# Fitting an antibody to a HicB family protein

This site on a bacterial HicB family protein posed a problem of mixed chemistry. Nonpolar side chains shared a helical surface with amides and charged groups, and strands and loops lay alongside. A binder had to cover the greasy parts without leaving polar groups buried and unpaired.

Target sequence: MKAFKNTLQKGSVRYVVFKEKDTYFGVALEFNVVVEGASQIEAIVLLNEAVQGYLESARKSKLRPQVLNQSIESEYEKMWQVAQGNETKKRTTRLTKSPYVLSSGQFNLAFA

Starting antibody Fv: VH: EVTLKESGPALVKPTQTLTLTCTFSGFSLDSGSYAVGWIRQPPGKALEWLANIASNDEKYYNPSLKNRLTISKDTSKNQVVLTMTNMDPVDTATYYCARVTTYGIDVWGQGTMVTVSS VL: DIQMTQSPSSLSASVGDRVTITCLASEDIDIYLAWYQQKPGKAPKLLIYAAELLQSGVPSRFSGSGSGTDYTLTISSLQPEDFATYYCQQLKSKPYTFGGGTKVEIK

Computed backbone of the complex, before any changes:
Amino acid sequence: MKAFKNTLQKGSVRYVVFKEKDTYFGVALEFNVVVEGASQIEAIVLLNEAVQGYLESARKSKLRPQVLNQSIESEYEKMWQVAQGNETKKRTTRLTKSPYVLSSGQFNLAFA
Amino acid sequence: EVTLKESGPALVKPTQTLTLTCTFSGFSLDSGSYAVGWIRQPPGKALEWLANIASNDEKYYNPSLKNRLTISKDTSKNQVVLTMTNMDPVDTATYYCARVTTYGIDVWGQGTMVTVSS
Amino acid sequence: DIQMTQSPSSLSASVGDRVTITCLASEDIDIYLAWYQQKPGKAPKLLIYAAELLQSGVPSRFSGSGSGTDYTLTISSLQPEDFATYYCQQLKSKPYTFGGGTKVEIK
């Protein structure tokens, strides 16, 4: 059996922030959590709060690690890969096809 | 309503160990997104972060004071305890406990003044 | 350690003035910047978190901005109750260091 990346005690969740029209969206990939905010930073902060609430619920119900290691929607994985390409210095002359992808990162499941 | 209150001695002699207790209410430290931390402020001077303890019992200390600080929690009593060894007059300060989030310290206790003097 | 250099250390201003306080971080702290207000004899109070988000109950004349290493707290129209010392804090990496403070006095 494979060990899960994320447990109730440890791990990280990848996120992307993107904009559609006038709305900012944050997505936590391994949890399939989606939020909206009024700005890029608000979307990130609201997403972190939602991730913590999801994790708290999982801890209280003593859920299996699978809920923390869900299959990632291909659209969100694509957004993640686009955002990482912009951060890797793989510069090309071709235009980014998805200007609405604004940022990406990871939330640590251990607390500060 | 979320509150935190510091308790402990107002006067400590040099070389003694200071023990401060933070009693909090309105939130839990046995799950979720919060930590409890300690911050001090010498009279007329800037704030200095001392230590945090997270809900999963992970502990974080200011490296400049690491060998002198110990933080612990009792989630059944909603208490966090800070111990600071080998007190010196330069440690005279107001000591705050506070609720810590990823993005800031959103609730502060009223603080307790600790004077270190012979 | 990430050093936070806050400027000015003090200032005097009149009611209605626009006041700007800056914090310079010794390295990139992204959005992990908070601003606090402290009145004499009182505990600090959170004003701004995540560099630009306004804490609940804080008047809209307060705003935060900046990115990377340069951050600014602005009071758009200074009020008598804004007479306080202001601190920034980085929460990017331990130790979570504070700026030296800016004392705002009324002329």
């Amino acid at each position: 059996m494979k060990a899960f990346k994320n447990t109730l005690q440890k791990g990280s969740v990848r996120y992307v922030v993107f904009k559609e029209k006038d709305t900012y969206f944050g997505v936590a990939l391994e949890f399939n959590v989606v939020v909206e905010g009024a700005s890029q930073i608000e979307a990130i902060v609201l997403l972190n709060e939602a991730v913590q609430g999801y994790l708290e619920s999982a801890r209280k119900s003593k859920l299996r690690p699978q809920v923390l290691n869900q299959s990632i929607e291909s659209e969100y994985e694509k957004m993640w890969q686009v955002a990482q390409g912009n951060e890797t210095k793989k510069r090309t002359t071709r235009l980014t096809k998805s200007p609405y992808v604004l940022s990406s990162g990871q939330f640590n499941l251990a607390f500060a | 309503e979320v509150t935190l209150k510091e308790s402990g001695p107002a006067l400590v002699k040099p070389t003694q160990t200071l023990t401060l207790t933070c009693t909090f209410s309105g939130f839990s430290l046995d799950s979720g997104s919060y930590a409890v931390g300690w911050i001090r402020q010498p009279p007329g001077k800037a704030l200095e972060w001392l230590a945090n303890i997270a809900s999963n019992d992970e502990k974080y200390y200011n490296p400049s004071l690491k060998n002198r600080l110990t933080i612990s929690k009792d989630t059944s009593k909603n208490q966090v305890v800070l111990t600071m060894t080998n007190m010196d007059p330069v440690d005279t300060a107001t000591y705050y406990c506070a609720r810590v989030t990823t993005y800031g310290i959103d609730v502060w206790g009223q603080g307790t003044m600790v004077t270190v003097s012979s | 350690d990430i050093q936070m250099t806050q400027s000015p250390s003090s200032l005097s201003a009149s009611v209605g003035d626009r006041v700007t306080i800056t914090c310079l971080a010794s390295e990139d702290i992204d959005i992990y910047l908070a601003w606090y207000q402290q009145k004499p004899g009182k505990a600090p109070k959170l004003l701004i978190y995540a560099a630009e988000l306004l804490q609940s109950g804080v008047p809209s004349r307060f705003s935060g901005s900046g990115s990377g290493t340069d951050y600014t707290l602005t009071i758009s129209s200074l009020q008598p109750e804004d007479f306080a010392t202001y601190y920034c804090q980085q929460l990017k990496s331990k130790p979570y260091t504070f700026g030296g403070g800016t004392k705002v006095e009324i002329k």

Residues were numbered sequentially along each chain, and the antibody's are marked heavy or light. All structures were computed, and every effect on binding was judged from a prediction model's rating of the interface, not from measurement. Each step made one or more swaps in the current lead, the best design up to that point.

## The heavy chain loops

The first step put serine in place of heavy Ala54, a CDR-H2 residue that grazed target Phe111 and Ala112. The score was essentially unchanged, and the starting design remained the current lead. Serine rested more fully against target Phe111, but either small side chain appeared to serve.

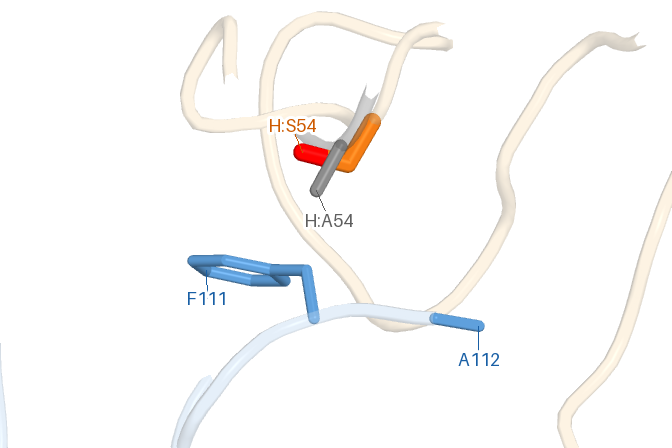
Serine (orange) in place of heavy Ala54 (gray), with target Phe111 and Ala112 (blue). Only one of the repeated predictions is pictured each time, with dashes for its possible hydrogen bonds; the text follows the consensus of the predictions, so the two can differ.

Next came serine in place of heavy Tyr103, which lay in CDR-H3 against target Val45 and Asn48. This variant was far inferior by the score and was dropped. It could not be placed on the target with confidence, plausibly because serine was too short to cover the helix as the ring had.

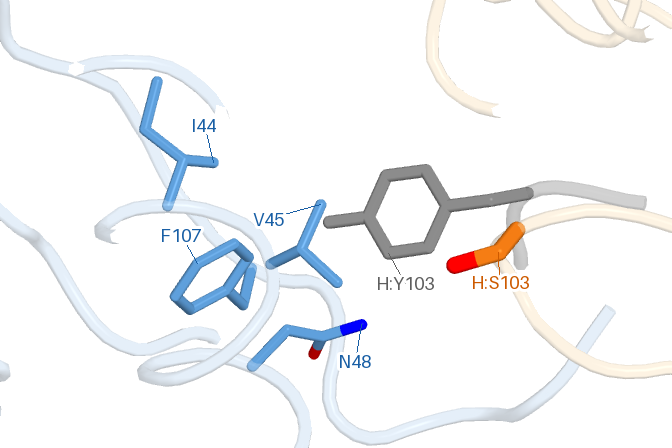
Serine in place of heavy Tyr103, overlaid on the earlier pose, with target Ile44, Val45, Asn48 and Phe107.

Asparagine in place of heavy Ser31 altered a CDR-H1 residue that only brushed target Glu56 and Lys60. The result was about level with the current lead, so serine stayed. Asparagine also reached target Arg59, but all its contacts remained faint, as might be expected at the rim of an interface.

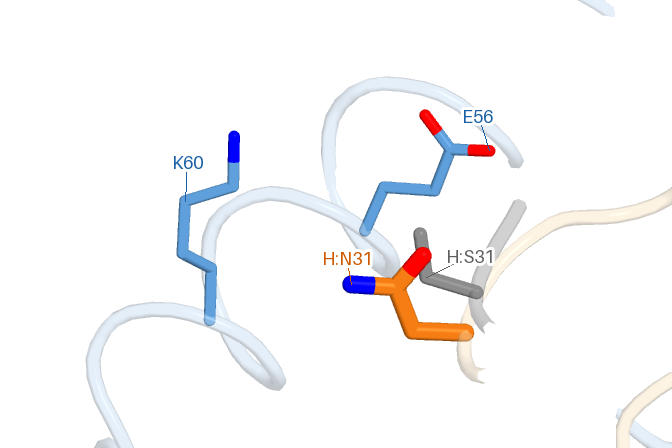
Asparagine in place of heavy Ser31, with target Glu56 and Lys60.

## The light chain and neighboring CDR-H3

In CDR-L2, tyrosine was tried in place of light Ala50, which just reached target Ile41 and Val45. By the score this swap was much inferior, and alanine was retained. No reliable pose emerged. A likely reading was that the space beside the helix admitted a methyl group but not a phenol ring.

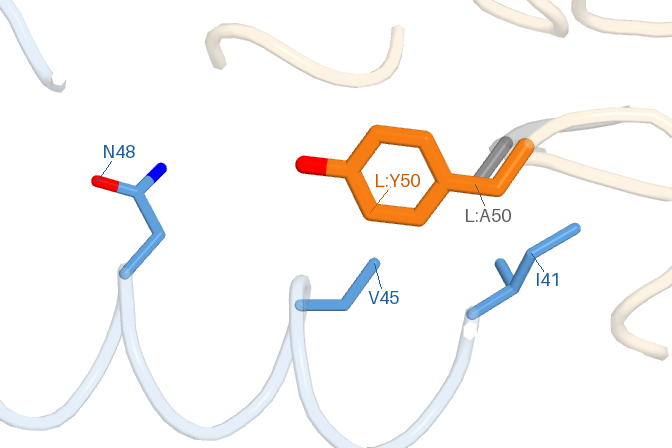
Tyrosine in place of light Ala50, overlaid on the earlier pose, with target Ile41, Val45 and Asn48.

The following step combined histidine in place of heavy Thr102 with phenylalanine in place of light Glu52. The threonine had hydrogen bonded to target Asn48, and the glutamate had leaned on target Ile41. The pair proved far inferior and was discarded. Its placement was uncertain, and although either ring might have crowded the helix, neither swap could be blamed alone.

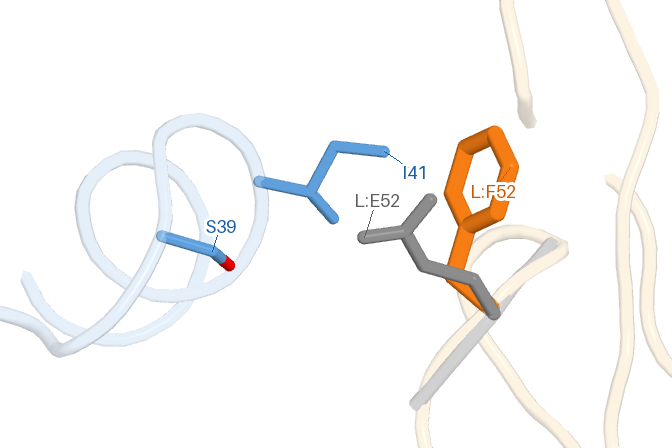
Phenylalanine in place of light Glu52, overlaid on the earlier pose, with target Ser39 and Ile41.

Another pair put proline in place of light Ile31, a CDR-L1 residue set against target Ile41, and phenylalanine in place of light Tyr49, a framework residue that skimmed target Val45. The current lead was far superior by the score and was kept. The variant's contacts could not be trusted. Proline may have distorted the loop, though the loss of the tyrosine hydroxyl was not tested separately.

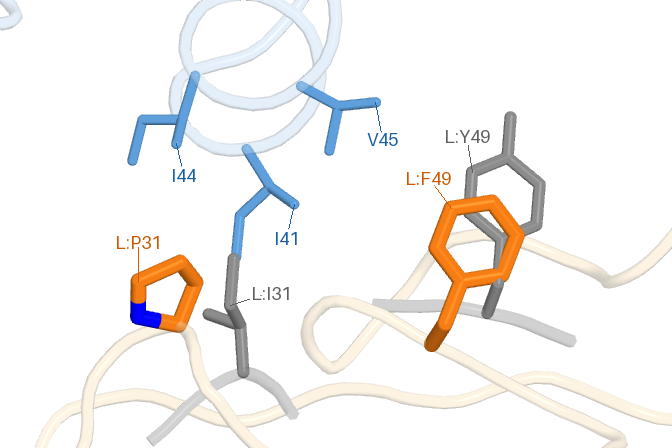
Proline in place of light Ile31 and phenylalanine in place of light Tyr49, with target Ile41, Ile44 and Val45.

Threonine in place of light Tyr96 shortened a CDR-L3 side chain in marginal contact with target Ala112. The two designs scored about alike, and tyrosine stayed. Threonine made no consistent contact with the target, suggesting that the ring contributed little in this design.

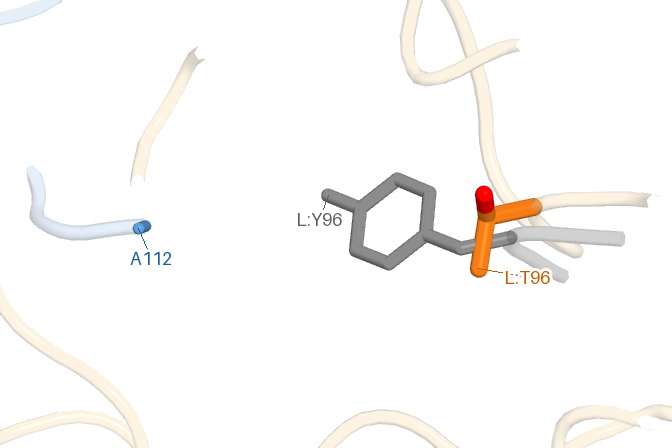
Threonine in place of light Tyr96, with target Ala112.

## CDR-H1 and CDR-L1 along the helix

Isoleucine was then put in place of heavy Gly32, which lay just within reach of target Glu56, Arg59 and Phe111. Superior by the score, this variant became the current lead. Isoleucine nestled against target Gln52, Leu55, Glu56 and Phe111, and its backbone hydrogen bonded to that of target Ala112. Heavy Ser33 exchanged packing against target Gln52 for a hydrogen bond to it, while heavy Tyr103 lost its packing against target Asn48. The gain probably came from filling a partly nonpolar space that glycine had left empty.

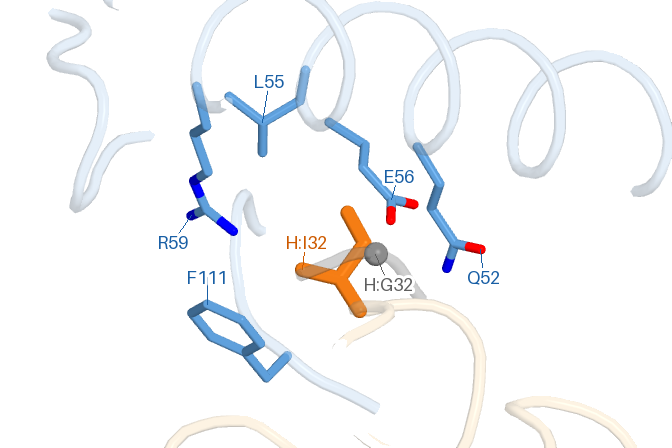
Isoleucine in place of heavy Gly32, with target Gln52, Leu55, Glu56, Arg59 and Phe111.

On that background, phenylalanine went in place of light Ile31, whose partner was target Ile41. The swap was superior by the score and was carried forward. The ring kept that contact and added target Ile44, apparently covering more of the helix's hydrophobic patch.

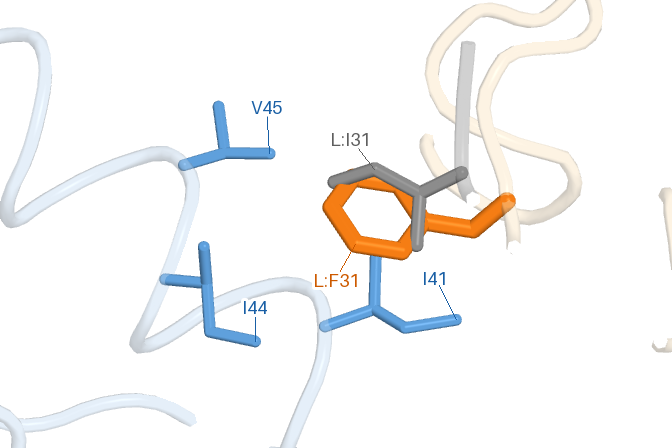
Phenylalanine in place of light Ile31, with target Ile41, Ile44 and Val45.

Lysine in place of heavy Ser33 changed the residue that now hydrogen bonded to target Gln52. The score hardly moved, and the current lead stood. Lysine lay against the same glutamine without the bond, which implied that the bond was dispensable.

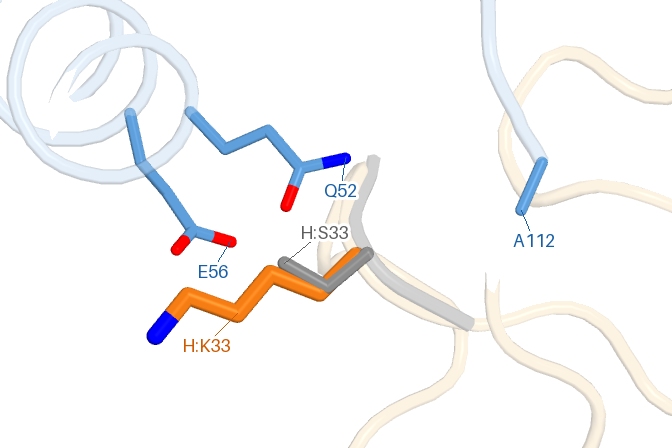
Lysine in place of heavy Ser33, with target Gln52, Glu56 and Ala112.

The next step put leucine in place of light Phe31, the ring spanning target Ile41 and Ile44. It was inferior by a wide margin, so phenylalanine remained. The model found no dependable pose. Since leucine and isoleucine were both nonpolar and both fell short of phenylalanine, reach and shape seemed to matter beyond greasiness alone.

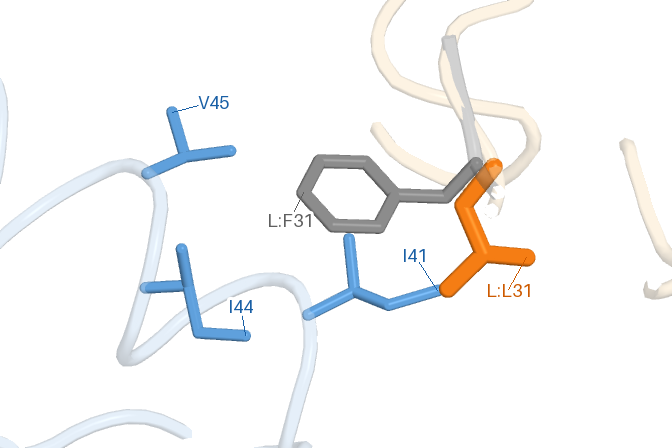
Leucine in place of light Phe31, overlaid on the earlier pose, with target Ile41, Ile44 and Val45.

## CDR-H3 between helix and strand

Tyrosine in place of heavy Thr102 was paired with phenylalanine in place of heavy Tyr103. In the current lead, the threonine only grazed target Asn48 and Gln52, while heavy Tyr103 sat on target Val45 and hydrogen bonded to Asn48. The combination was superior by the score, and both swaps were adopted.

Heavy Tyr102 lay against target Asn48, Phe107 and Phe111 and hydrogen bonded to the backbone of Asn108, while heavy Phe103 covered target Val45 and Asn48. Elsewhere, heavy Ile32 gained packing with target Arg59, as did heavy Asn52 with target Ala112, and heavy Asn56 formed a hydrogen bond to the backbone of target Gln9. A ring bridging helix and strand, with its hydroxyl paired, offered a plausible explanation, but the two swaps' contributions could not be separated.

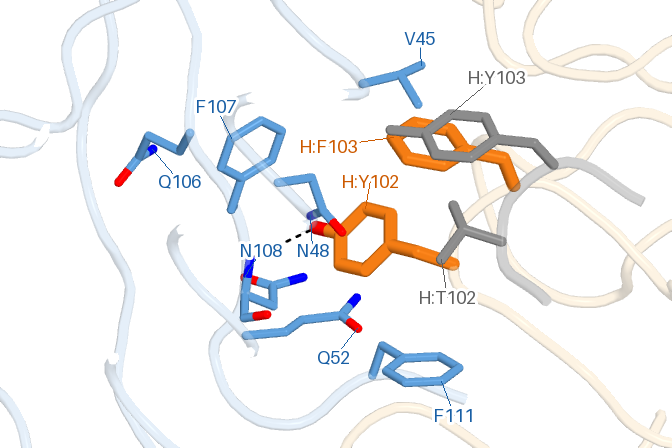
Tyrosine in place of heavy Thr102 and phenylalanine in place of heavy Tyr103, with target Val45, Asn48, Phe107, Asn108 and Phe111.

In the same loop, phenylalanine was tried in place of heavy Val100, which brushed target Phe111. The score marked it as far inferior, and valine was kept. Both the new ring and heavy Ala54 pressed against target Phe111. Heavy Tyr102 gained target Gln52 but lost Phe107, and the contacts just acquired by heavy Asn52 and Asn56 disappeared. The extra bulk seemed to have bought local contact at the cost of the wider fit.

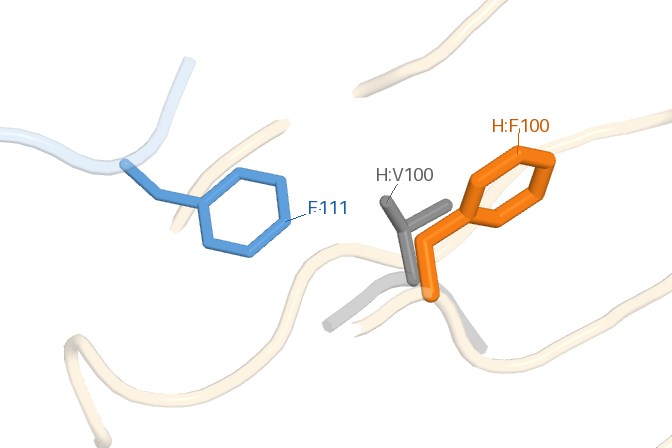
Phenylalanine in place of heavy Val100, with target Phe111.

## Polar groups in CDR-L1 and CDR-H1

Phenylalanine in place of light Tyr32 removed the hydroxyl from a residue that skimmed target Gln106 and Phe107. This variant was inferior by the score and was set aside. Its ring made only faint contact, with target Tyr15. Heavy Ala35 gained packing against target Ala112, and light Leu53 lost it against target Glu42. The hydroxyl appeared useful, although the contacts did not show why.

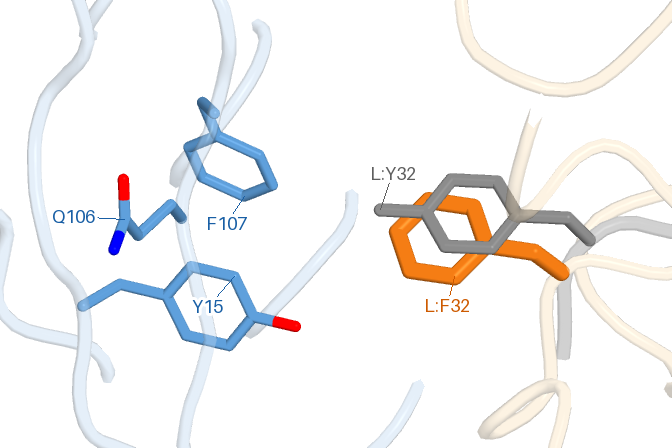
Phenylalanine in place of light Tyr32, with target Tyr15, Gln106 and Phe107.

Histidine in place of heavy Ser33 returned to the hydrogen bond partner of target Gln52. It came out on a par with the current lead and was not adopted. Histidine rested on target Gln52 and hydrogen bonded to both it and Glu56. Heavy Ile32, however, lost a backbone hydrogen bond to target Glu56 and its packing against Arg59, so gains and losses may have canceled.

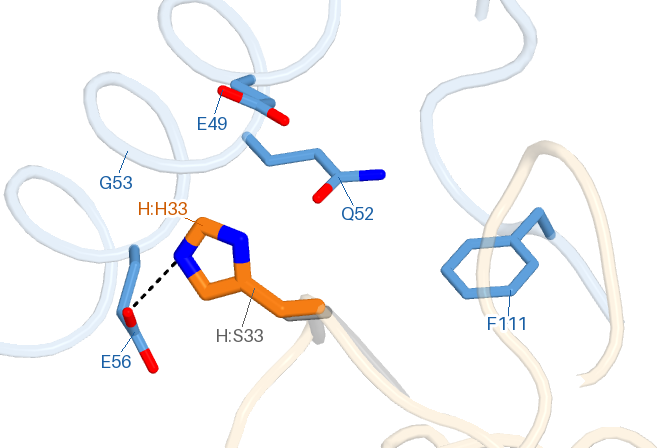
Histidine in place of heavy Ser33, with target Glu49, Gln52, Gly53, Glu56 and Phe111.

## The interface as a whole

The best design carried heavy Ile32, Tyr102 and Phe103 together with light Phe31. It was far superior to the start by the score, and its interface was predicted with confidence.

Final design: VH: EVTLKESGPALVKPTQTLTLTCTFSGFSLDSISYAVGWIRQPPGKALEWLANIASNDEKYYNPSLKNRLTISKDTSKNQVVLTMTNMDPVDTATYYCARVTYFGIDVWGQGTMVTVSS VL: DIQMTQSPSSLSASVGDRVTITCLASEDIDFYLAWYQQKPGKAPKLLIYAAELLQSGVPSRFSGSGSGTDYTLTISSLQPEDFATYYCQQLKSKPYTFGGGTKVEIK

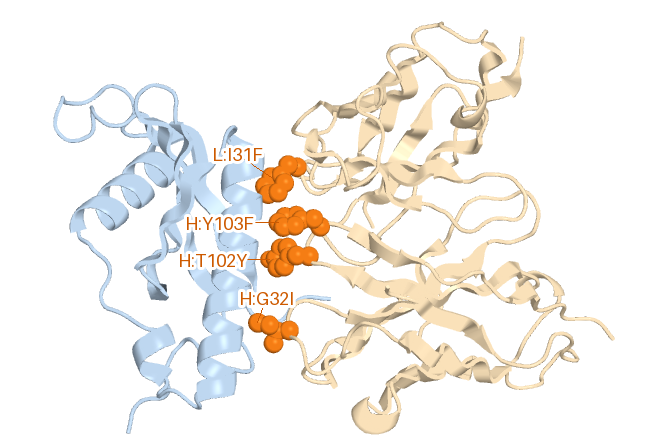
The final complex, with the target in pale blue, the binder in pale orange and side chains that differ from the start as orange spheres.

The predictions favored well-fitted nonpolar side chains along the target helix: an aromatic ring at light position 31 over target Ile41 and Ile44, another at heavy 103 over target Val45 and Asn48, and isoleucine at heavy 32 beside target Leu55. They also favored tyrosine at heavy 102, reaching the target's Phe107 and Asn108 backbone, though it was tested only alongside heavy Phe103.

Around these positions, light Glu52 and Leu53 helped cover target Ile41, and heavy Ala35 and Tyr60 met target Phe111 and Ala112, respectively. Modeled hydrogen bonds joined light Glu52 to target Ser39, heavy Asn56 to the target Gln9 backbone, and both heavy Asn52 and light Tyr96 to the target Ala112 backbone. The swaps tried at heavy 31, 33 and 54 made little difference, as did the one at light 96 in the starting design.

For predicted binding, the changes to avoid were large rings at light 50 or heavy 100, loss of the ring at light 31 or heavy 103, and removal of the hydroxyl from light Tyr32. Added bulk was favored only where the target appeared to have room for it.